The target was a plasmid maintenance system killer protein from Hyphomicrobiales, or possibly one domain of it. Its site was a largely helical surface bordered by loops, facing a 69-residue minibinder with three helices.

Target sequence: MKIRSVRHKGLKRYIEDDDAKGIRPDLINRVRNILAMLISAVDIDGINGPPGWRIHRLTGDRAGTWSISASGNWRITFELEDGEIGSLDLEDYH

Starting binder: NESEEDRKWRPSLDMLLKMLRGLAKHVDFWASAIARGASKEEIDEHKAQVKLAYRFIKKVAPEVAARMQ

Folding the sequences together gives this model.
């Protein structure tokens, strides 16, 4: 899917400049796999991964936002608009 | 026999096949846009998506990417 906007500067640097220096070393392998899947898929139904990814939509104040676990404490989040990814982010959550 | 660390970062075969099917669909979109005489902007968007998808597939499965050449 096309990525229209990226909130996390480290993710943006990785996608646009092929430079992973802005991504925590302990997350880079999972982030790389998640990005590979997001970019190669043509729609959300093409997004698939192991159970640990916990792919789901958030509720409440973040309703409509998609979430994929990058680790126990980190997640990749994004919105979908006309089959395009917006506000792609890597967030610390607990 | 791969190490535990190698297994941890590599996509499963199922995930890899899904990534490759997605890449193939983006190639089809690009070729179709050319054949329809679509705008340069549309053709370039599909081309950029193919290049980006290939670049990330190469990162997660370099052995498969080498065989695609």
């Amino acid at each position: 899917m096309k990525i229209r906007s990226v909130r996390h500067k480290g993710l943006k640097r990785y996608i646009e400049d092929d430079d992973a220096k802005g991504i925590r070393p302990d997350l880079i392998n999972r982030v790389r796999n998640i990005l590979a899947m997001l970019i190669s898929a043509v729609d959300i139904d093409g997004i698939n991964g192991p159970p640990g990814w916990r792919i789901h939509r958030l509720t409440g104040d973040r309703a409509g936002t998609w979430s994929i676990s990058a680790s126990g404490n980190w997640r990749i989040t994004f919105e979908l608009e006309d089959g395009e990814i917006g506000s792609l982010d890597l967030e610390d959550y607990h | 026999n791969e190490s535990e660390e190698d297994r941890k970062w590599r996509p499963s075969l199922d995930m890899l096949l899904k990534m490759l099917r997605g890449l193939a669909k983006h190639v089809d979109f690009w070729a179709s846009a050319i054949a329809r005489g679509a705008s340069k902007e549309e053709i370039d968007e599909h081309k950029a998506q193919v290049k980006l998808a290939y670049r990330f597939i190469k990162k997660v499965a370099p052995e498969v990417a080498a065989r695609m050449q």

All structures and binding outcomes here came from computation, and none was measured. Each mutant was compared with the parent, the best design up to that point.

The first mutant was p.Lys18Leu + p.Phe56His. Binder Lys18 had touched target Met37 and Asn48, and Phe56 had lain against target Tyr14, Ile15, Leu35, Ala36 and Ile39. Predicted binding held steady, and the parent stayed. Leu18 kept the lysine's partners. His56 lost target Leu35 but hydrogen-bonded to the Ile15 backbone, perhaps offsetting the reduced packing.

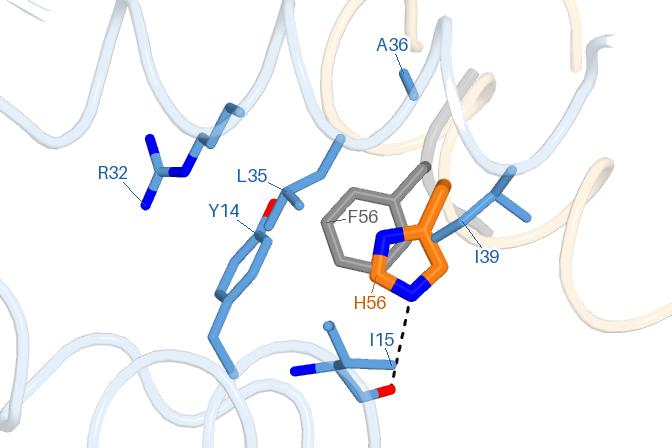
Binder p.Phe56His near target Tyr14, Ile15 and Ile39, with the old side chain gray, the new one orange and target residues blue. These views use one predicted model apiece and draw its polar contacts as dashes; the text goes by what most predictions agree on, which may be fewer bonds.

In p.Leu23Tyr + p.Leu52Asn + p.Ile57Thr, binder Leu52 had packed against target Ile15 and Ile39, while Leu23 and Ile57 had grazed target Ser40. The modelled interface neither improved nor deteriorated. Tyr23 remained marginal, and Asn52 and Thr57 drew back, possibly offset by a new salt bridge from binder Asp6 to target Arg30.

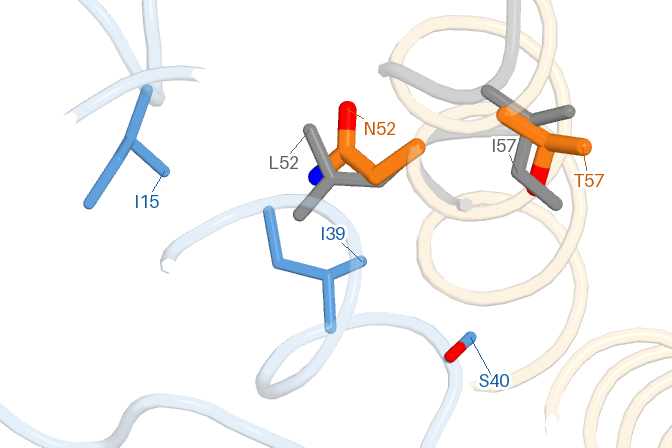
Binder p.Leu52Asn + p.Ile57Thr with target Ile15, Ile39 and Ser40.

Next came p.Met15Ile + p.Ala53Val. Binder Met15 had reached target Met37, Gly49, Pro50 and Trp53, and Ala53 had faced target Ser40. The result was a predicted loss. Binder Ile15 retained only Met37, probably being too short and branched to reach the rest. Val53 added target Ile39 but may have crowded neighbouring Phe56, which lost target Ile15.

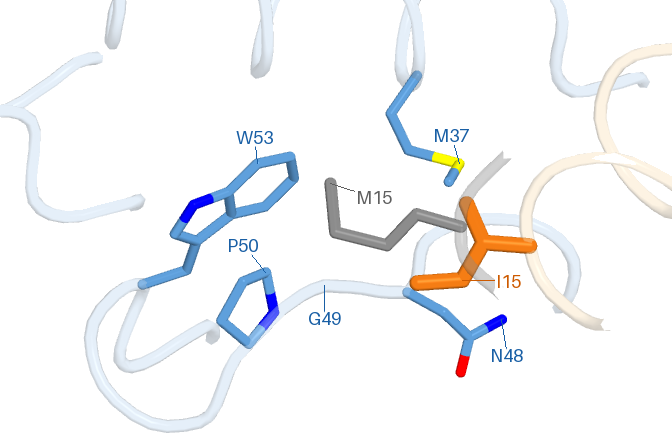
Binder p.Met15Ile with target Met37, Gly49, Pro50 and Trp53.

Mutant p.Met19Ser + p.Gln49Phe replaced a methionine resting on target Ala36 and Met37 and a glutamine hydrogen-bonded to the backbone of target Met1 and Ile39. It was predicted to diminish binding sharply. Ser19 hardly reached the target, and Phe49 packed against target Met1, Lys2 and Ile39 without those hydrogen bonds. Either the lost packing or the unsatisfied backbone groups could have been responsible.

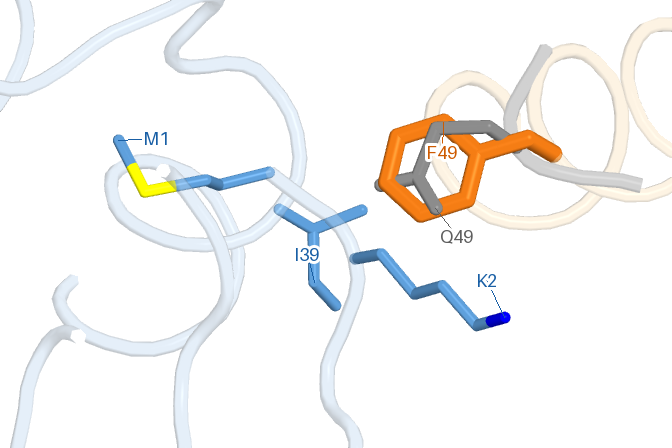
Binder p.Gln49Phe with target Met1, Lys2 and Ile39.

In p.His26Met + p.Ala53Val, the contact of binder Ala53 with target Ser40 was altered again. His26 had hydrogen-bonded to the backbone of target Ser40 and Ala41 and touched Val42. The modelled interface deteriorated. Met26 kept only packing against Ser40, and Val53 again added target Ile39 while Phe56 lost target Ile15. Both missing hydrogen bonds and crowding were plausible causes.

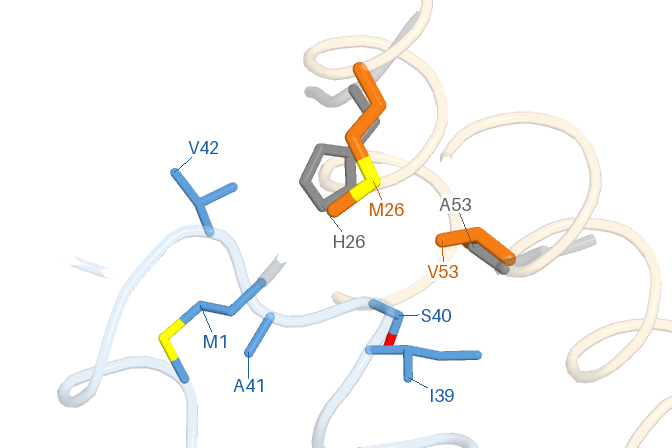
Binder p.His26Met + p.Ala53Val with target Ile39, Ser40, Ala41 and Val42.

Mutant p.Met15Lys + p.Leu23Ile changed the methionine beside target Met37, Gly49, Pro50 and Trp53 and the leucine skimming target Ser40. By the model, it was far less likely to bind. Ile23 behaved like leucine, but Lys15 made no stable contact, suggesting that this largely nonpolar patch would not accommodate its charge.

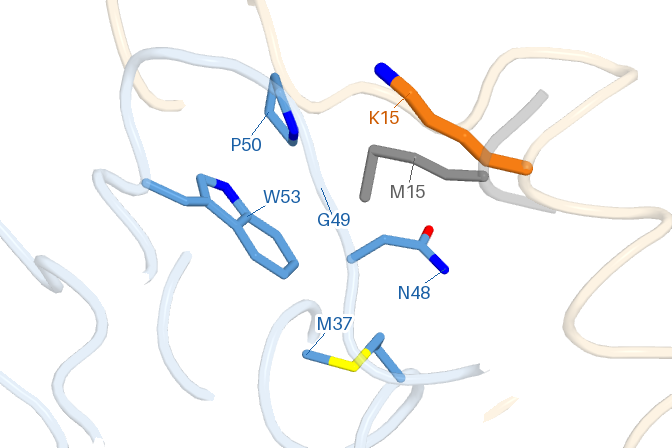
Binder p.Met15Lys with target Met37, Gly49, Pro50 and Trp53.

In p.Trp9Phe + p.Lys18Gly, binder Trp9 had touched target Asn29 and hydrogen-bonded through its backbone to Asn33, while Lys18 had met target Met37 and Asn48. A predicted gain made this the new parent. Gly18 left the interface, and Phe9 settled among target Arg30, Gly52, Trp53, Ser69, Ala70 and Ser71. Binder Asp6 formed a salt bridge with Arg30, and Lys8 a backbone hydrogen bond with Gly52. The smaller ring probably fitted a pocket that tryptophan had missed, although neither change was tested alone.

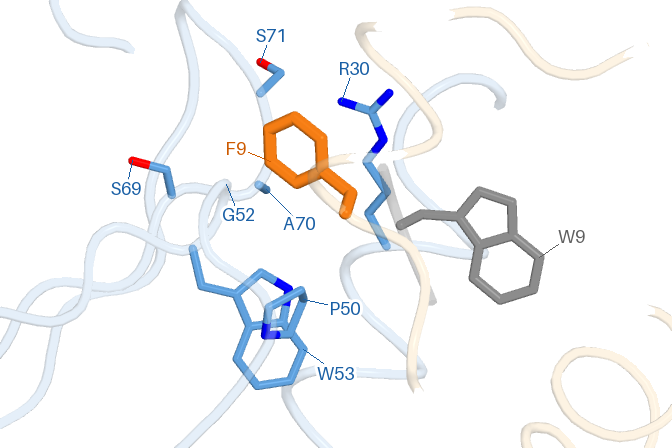
Binder p.Trp9Phe with target Arg30, Gly52, Trp53 and Ser69 to Ser71, the old binder overlaid on the new pose.

Mutant p.Phe9His + p.Ala53Glu altered that pocket residue and the alanine facing target Ser40. A predicted loss followed. His9 moved back to target Asn29 and Asn33, and the new Asp6 and Lys8 bonds disappeared, suggesting that the polar ring suited the pocket poorly. Glu53 added target Ile39, while binder His26 lost its hydrogen bond to Ser40.

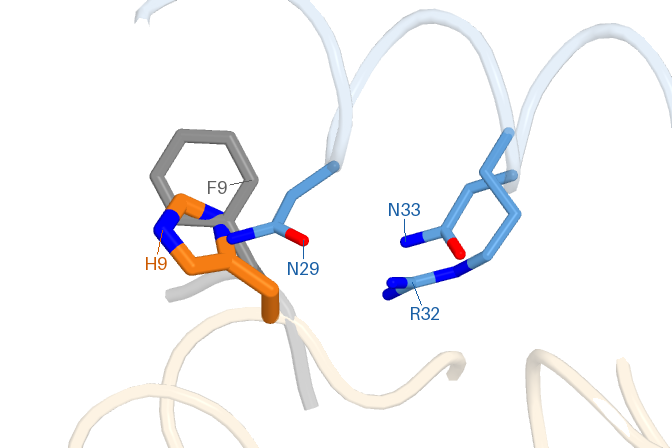
Binder p.Phe9His with target Asn29, Arg32 and Asn33, the old binder overlaid on the new pose.

Mutant p.Phe29Tyr + p.Phe56Tyr added hydroxyls to the binder rings lying on target Val42 and on the patch from Tyr14 to Ile39, respectively. The modelled interface deteriorated. Tyr29 kept Val42, while Tyr56 hydrogen-bonded to the target Tyr14 backbone but lost Ile15 and Arg32. Binder Phe9 also slipped toward target Asn29, so the extra bulk may have shifted the pose.

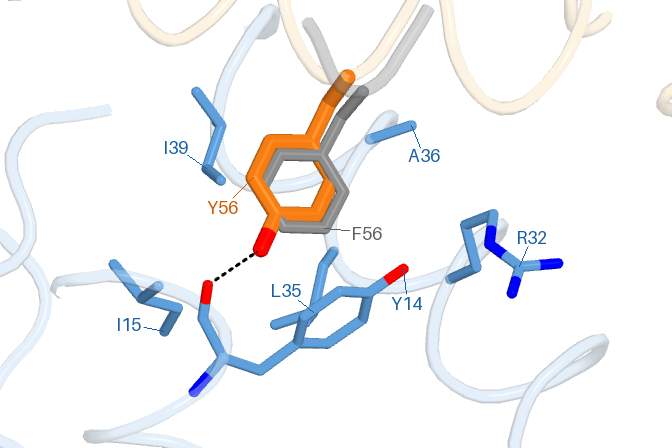
Binder p.Phe56Tyr with target Tyr14, Ile15, Arg32 and Ile39.

In p.Lys8Arg + p.Arg10Ala + p.Lys59Gly, binder Lys8 had bonded backbone to backbone with target Gly52, and Arg10 had brushed target Pro50. Lys59 had formed a salt bridge with target Asp18 and touched Arg32. The combination was predicted to boost binding and became the parent. Arg8 and Ala10 kept their predecessors' contacts, and the Gly59 backbone hydrogen-bonded to Arg32. Removing positive charge beside that arginine may have helped, but no change was isolated.

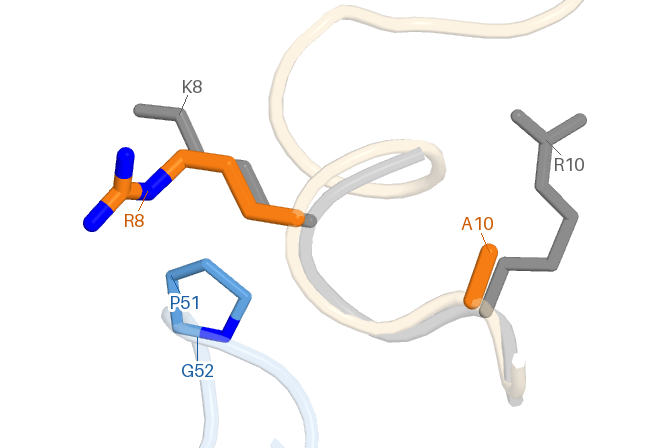
Binder p.Lys8Arg + p.Arg10Ala with target Pro51 and Gly52.

Mutant p.Asp6Phe + p.Phe9Lys + p.Ile57Ser replaced the aspartate paired with target Arg30, the pocket phenylalanine, and an isoleucine grazing target Ala36 and Ser40. It was less likely to bind, by the model. Phe6 lost contact, and Ser57 stayed peripheral. Lys9 gained a backbone hydrogen bond to target Trp53 but lost most pocket packing and sat near Arg30, probably replacing attraction with repulsion.

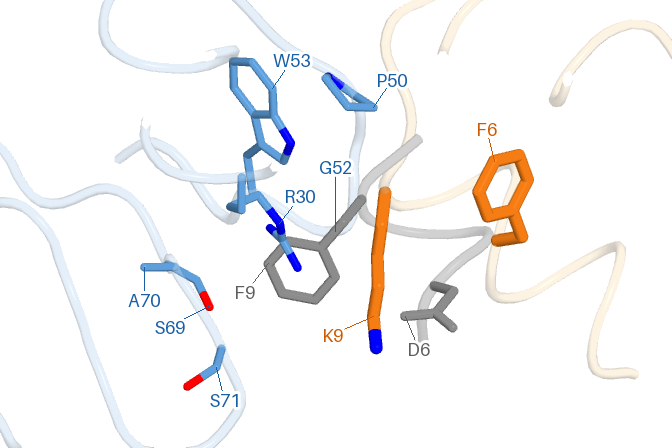
Binder p.Phe9Lys + p.Asp6Phe with target Arg30, Gly52 and Trp53.

In p.Phe29Ala + p.Glu45Ser, binder Phe29 had covered target Val42, and Glu45 had formed a salt bridge with target Lys2 while lying near Glu84. Predicted binding was essentially unchanged. Ala29 lost contact and Ser45 scarcely reached Lys2. These contacts seemed dispensable, perhaps because repulsion from Glu84 had offset the salt bridge.

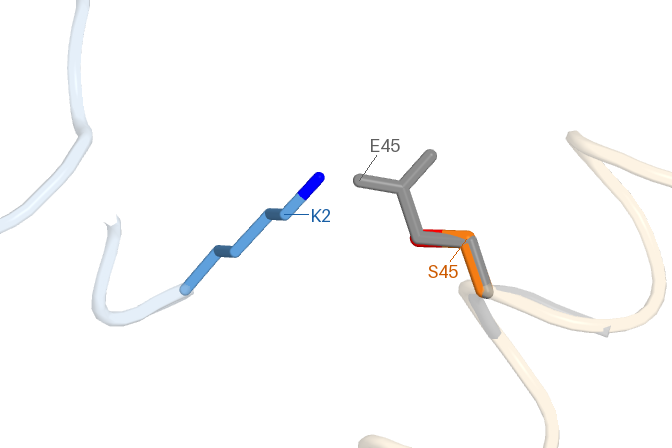
Binder p.Glu45Ser with target Lys2.

Mutant p.Phe9Tyr + p.Met15Gln changed the pocket ring and the methionine on target Gly49, Pro50 and Trp53. There was no clear predicted gain or loss. Tyr9 kept most pocket contacts and hydrogen-bonded to target Trp53 and the Gly72 backbone. Gln15, unbranched near its base and uncharged like methionine, still reached Gly49 and Pro50 and bonded to the Gly49 backbone, which may have compensated for its polarity.

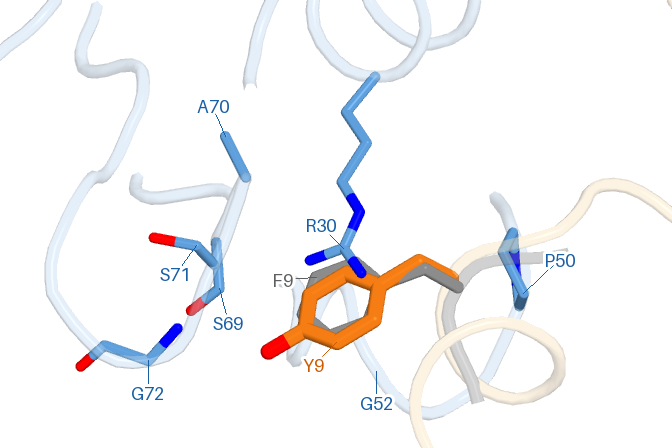
Binder p.Phe9Tyr with target Arg30, Gly52 and Ser69 to Gly72.

In p.Arg8Ile + p.Phe9Val + p.Phe56Val, binder Arg8 had held target Gly52 through its backbone, Phe9 had filled the pocket, and Phe56 had spanned the patch from target Tyr14 to Ile39. These changes were predicted to diminish binding. Ile8 kept the backbone bond, but Val9 fell short of target Ser69 to Ser71, and Val56 retained only target Ala36 and Ile39. Valine was probably too small at one or both positions.

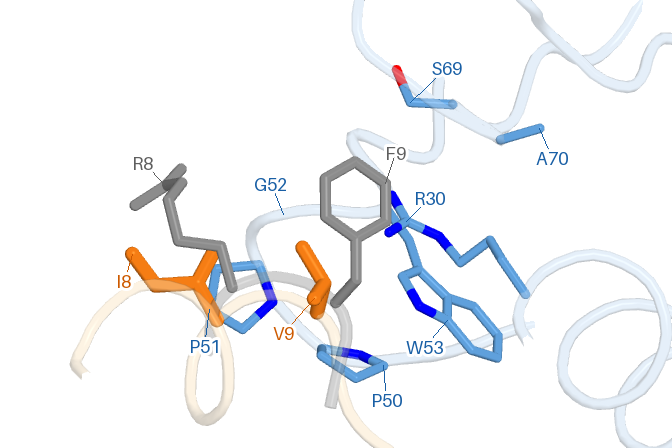
Binder p.Phe9Val + p.Arg8Ile with target Arg30, Gly52, Trp53 and Ser69.

Mutant p.Glu5Asp + p.Glu45Gln altered binder glutamates that had formed salt bridges with target Arg30 and Lys2, respectively. The modelled interface held level. Asp5 hardly reached Arg30, and Gln45 only packed against Lys2. Neither bridge appeared essential, perhaps because binder Asp6 still paired with Arg30 and Gln45 escaped repulsion from target Glu84.

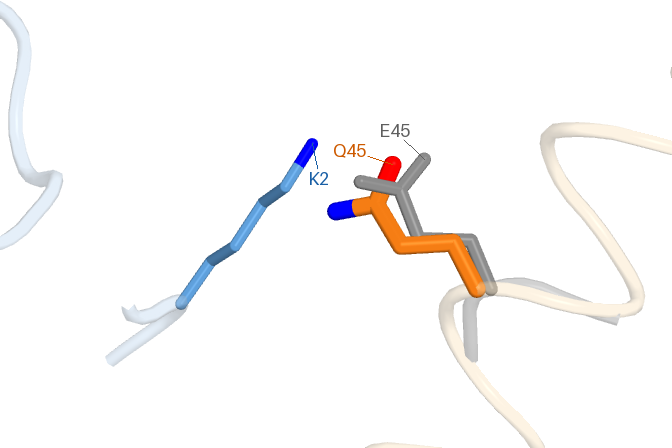
Binder p.Glu45Gln with target Lys2.

In p.Asp6Asn + p.Phe9Leu + p.Phe29Leu, the old residues had respectively paired with target Arg30, occupied the pocket and touched target Val42. The mutant was about as likely to bind as the parent, by the model. Asn6 hydrogen-bonded to Arg30, and Leu29 lost contact. Leu9 packed against target Arg30, Gly52 and Trp53, while binder Glu5 gained packing on Arg30 and Ser71, possibly making up for the smaller side chain.

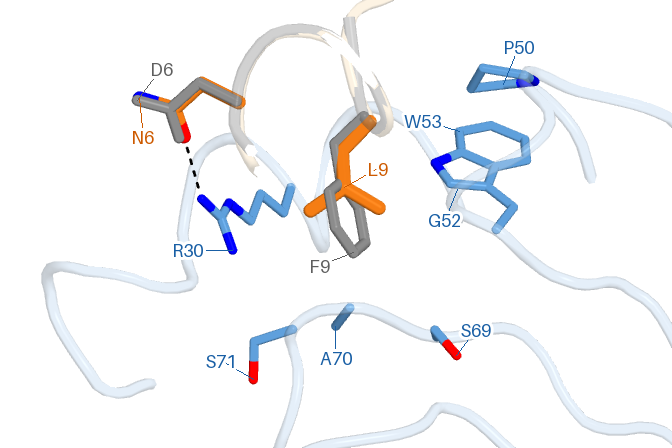
Binder p.Phe9Leu + p.Asp6Asn with target Arg30, Gly52, Trp53 and Ser71.

The best design carried p.Lys8Arg + p.Trp9Phe + p.Arg10Ala + p.Lys18Gly + p.Lys59Gly. It showed a predicted gain over the start, and its interface was modelled with confidence.

Final binder: NESEEDRRFAPSLDMLLGMLRGLAKHVDFWASAIARGASKEEIDEHKAQVKLAYRFIKGVAPEVAARMQ

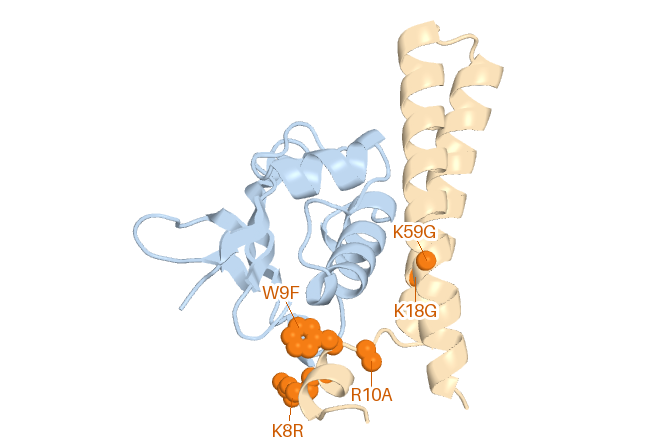
The final complex, with the target pale blue, the binder pale orange and side chains differing from the start as orange spheres.

Although changes were always tested in combination, the predictions favored phenylalanine at binder position 9, in the pocket by target Arg30 and Trp53. Tyrosine and leucine were tolerated there, whereas histidine, lysine and valine accompanied predicted losses. Position 56 suited phenylalanine or histidine over tyrosine or valine, and position 15 suited a long, uncharged side chain reaching target Gly49 and Pro50.

The predictions also favored keeping binder Met19 against target Ala36 and Met37, His26 and Gln49 as hydrogen-bond partners for the target backbone, and a small Ala53 opposite target Ser40. Acidic or neutral polar groups suited target Arg30, while binder Lys18, Phe29, Glu45 and Lys59 appeared dispensable. The main things to avoid were lysine at positions 9 and 15, added bulk at 53, and loss of the hydrogen bonds to the target backbone.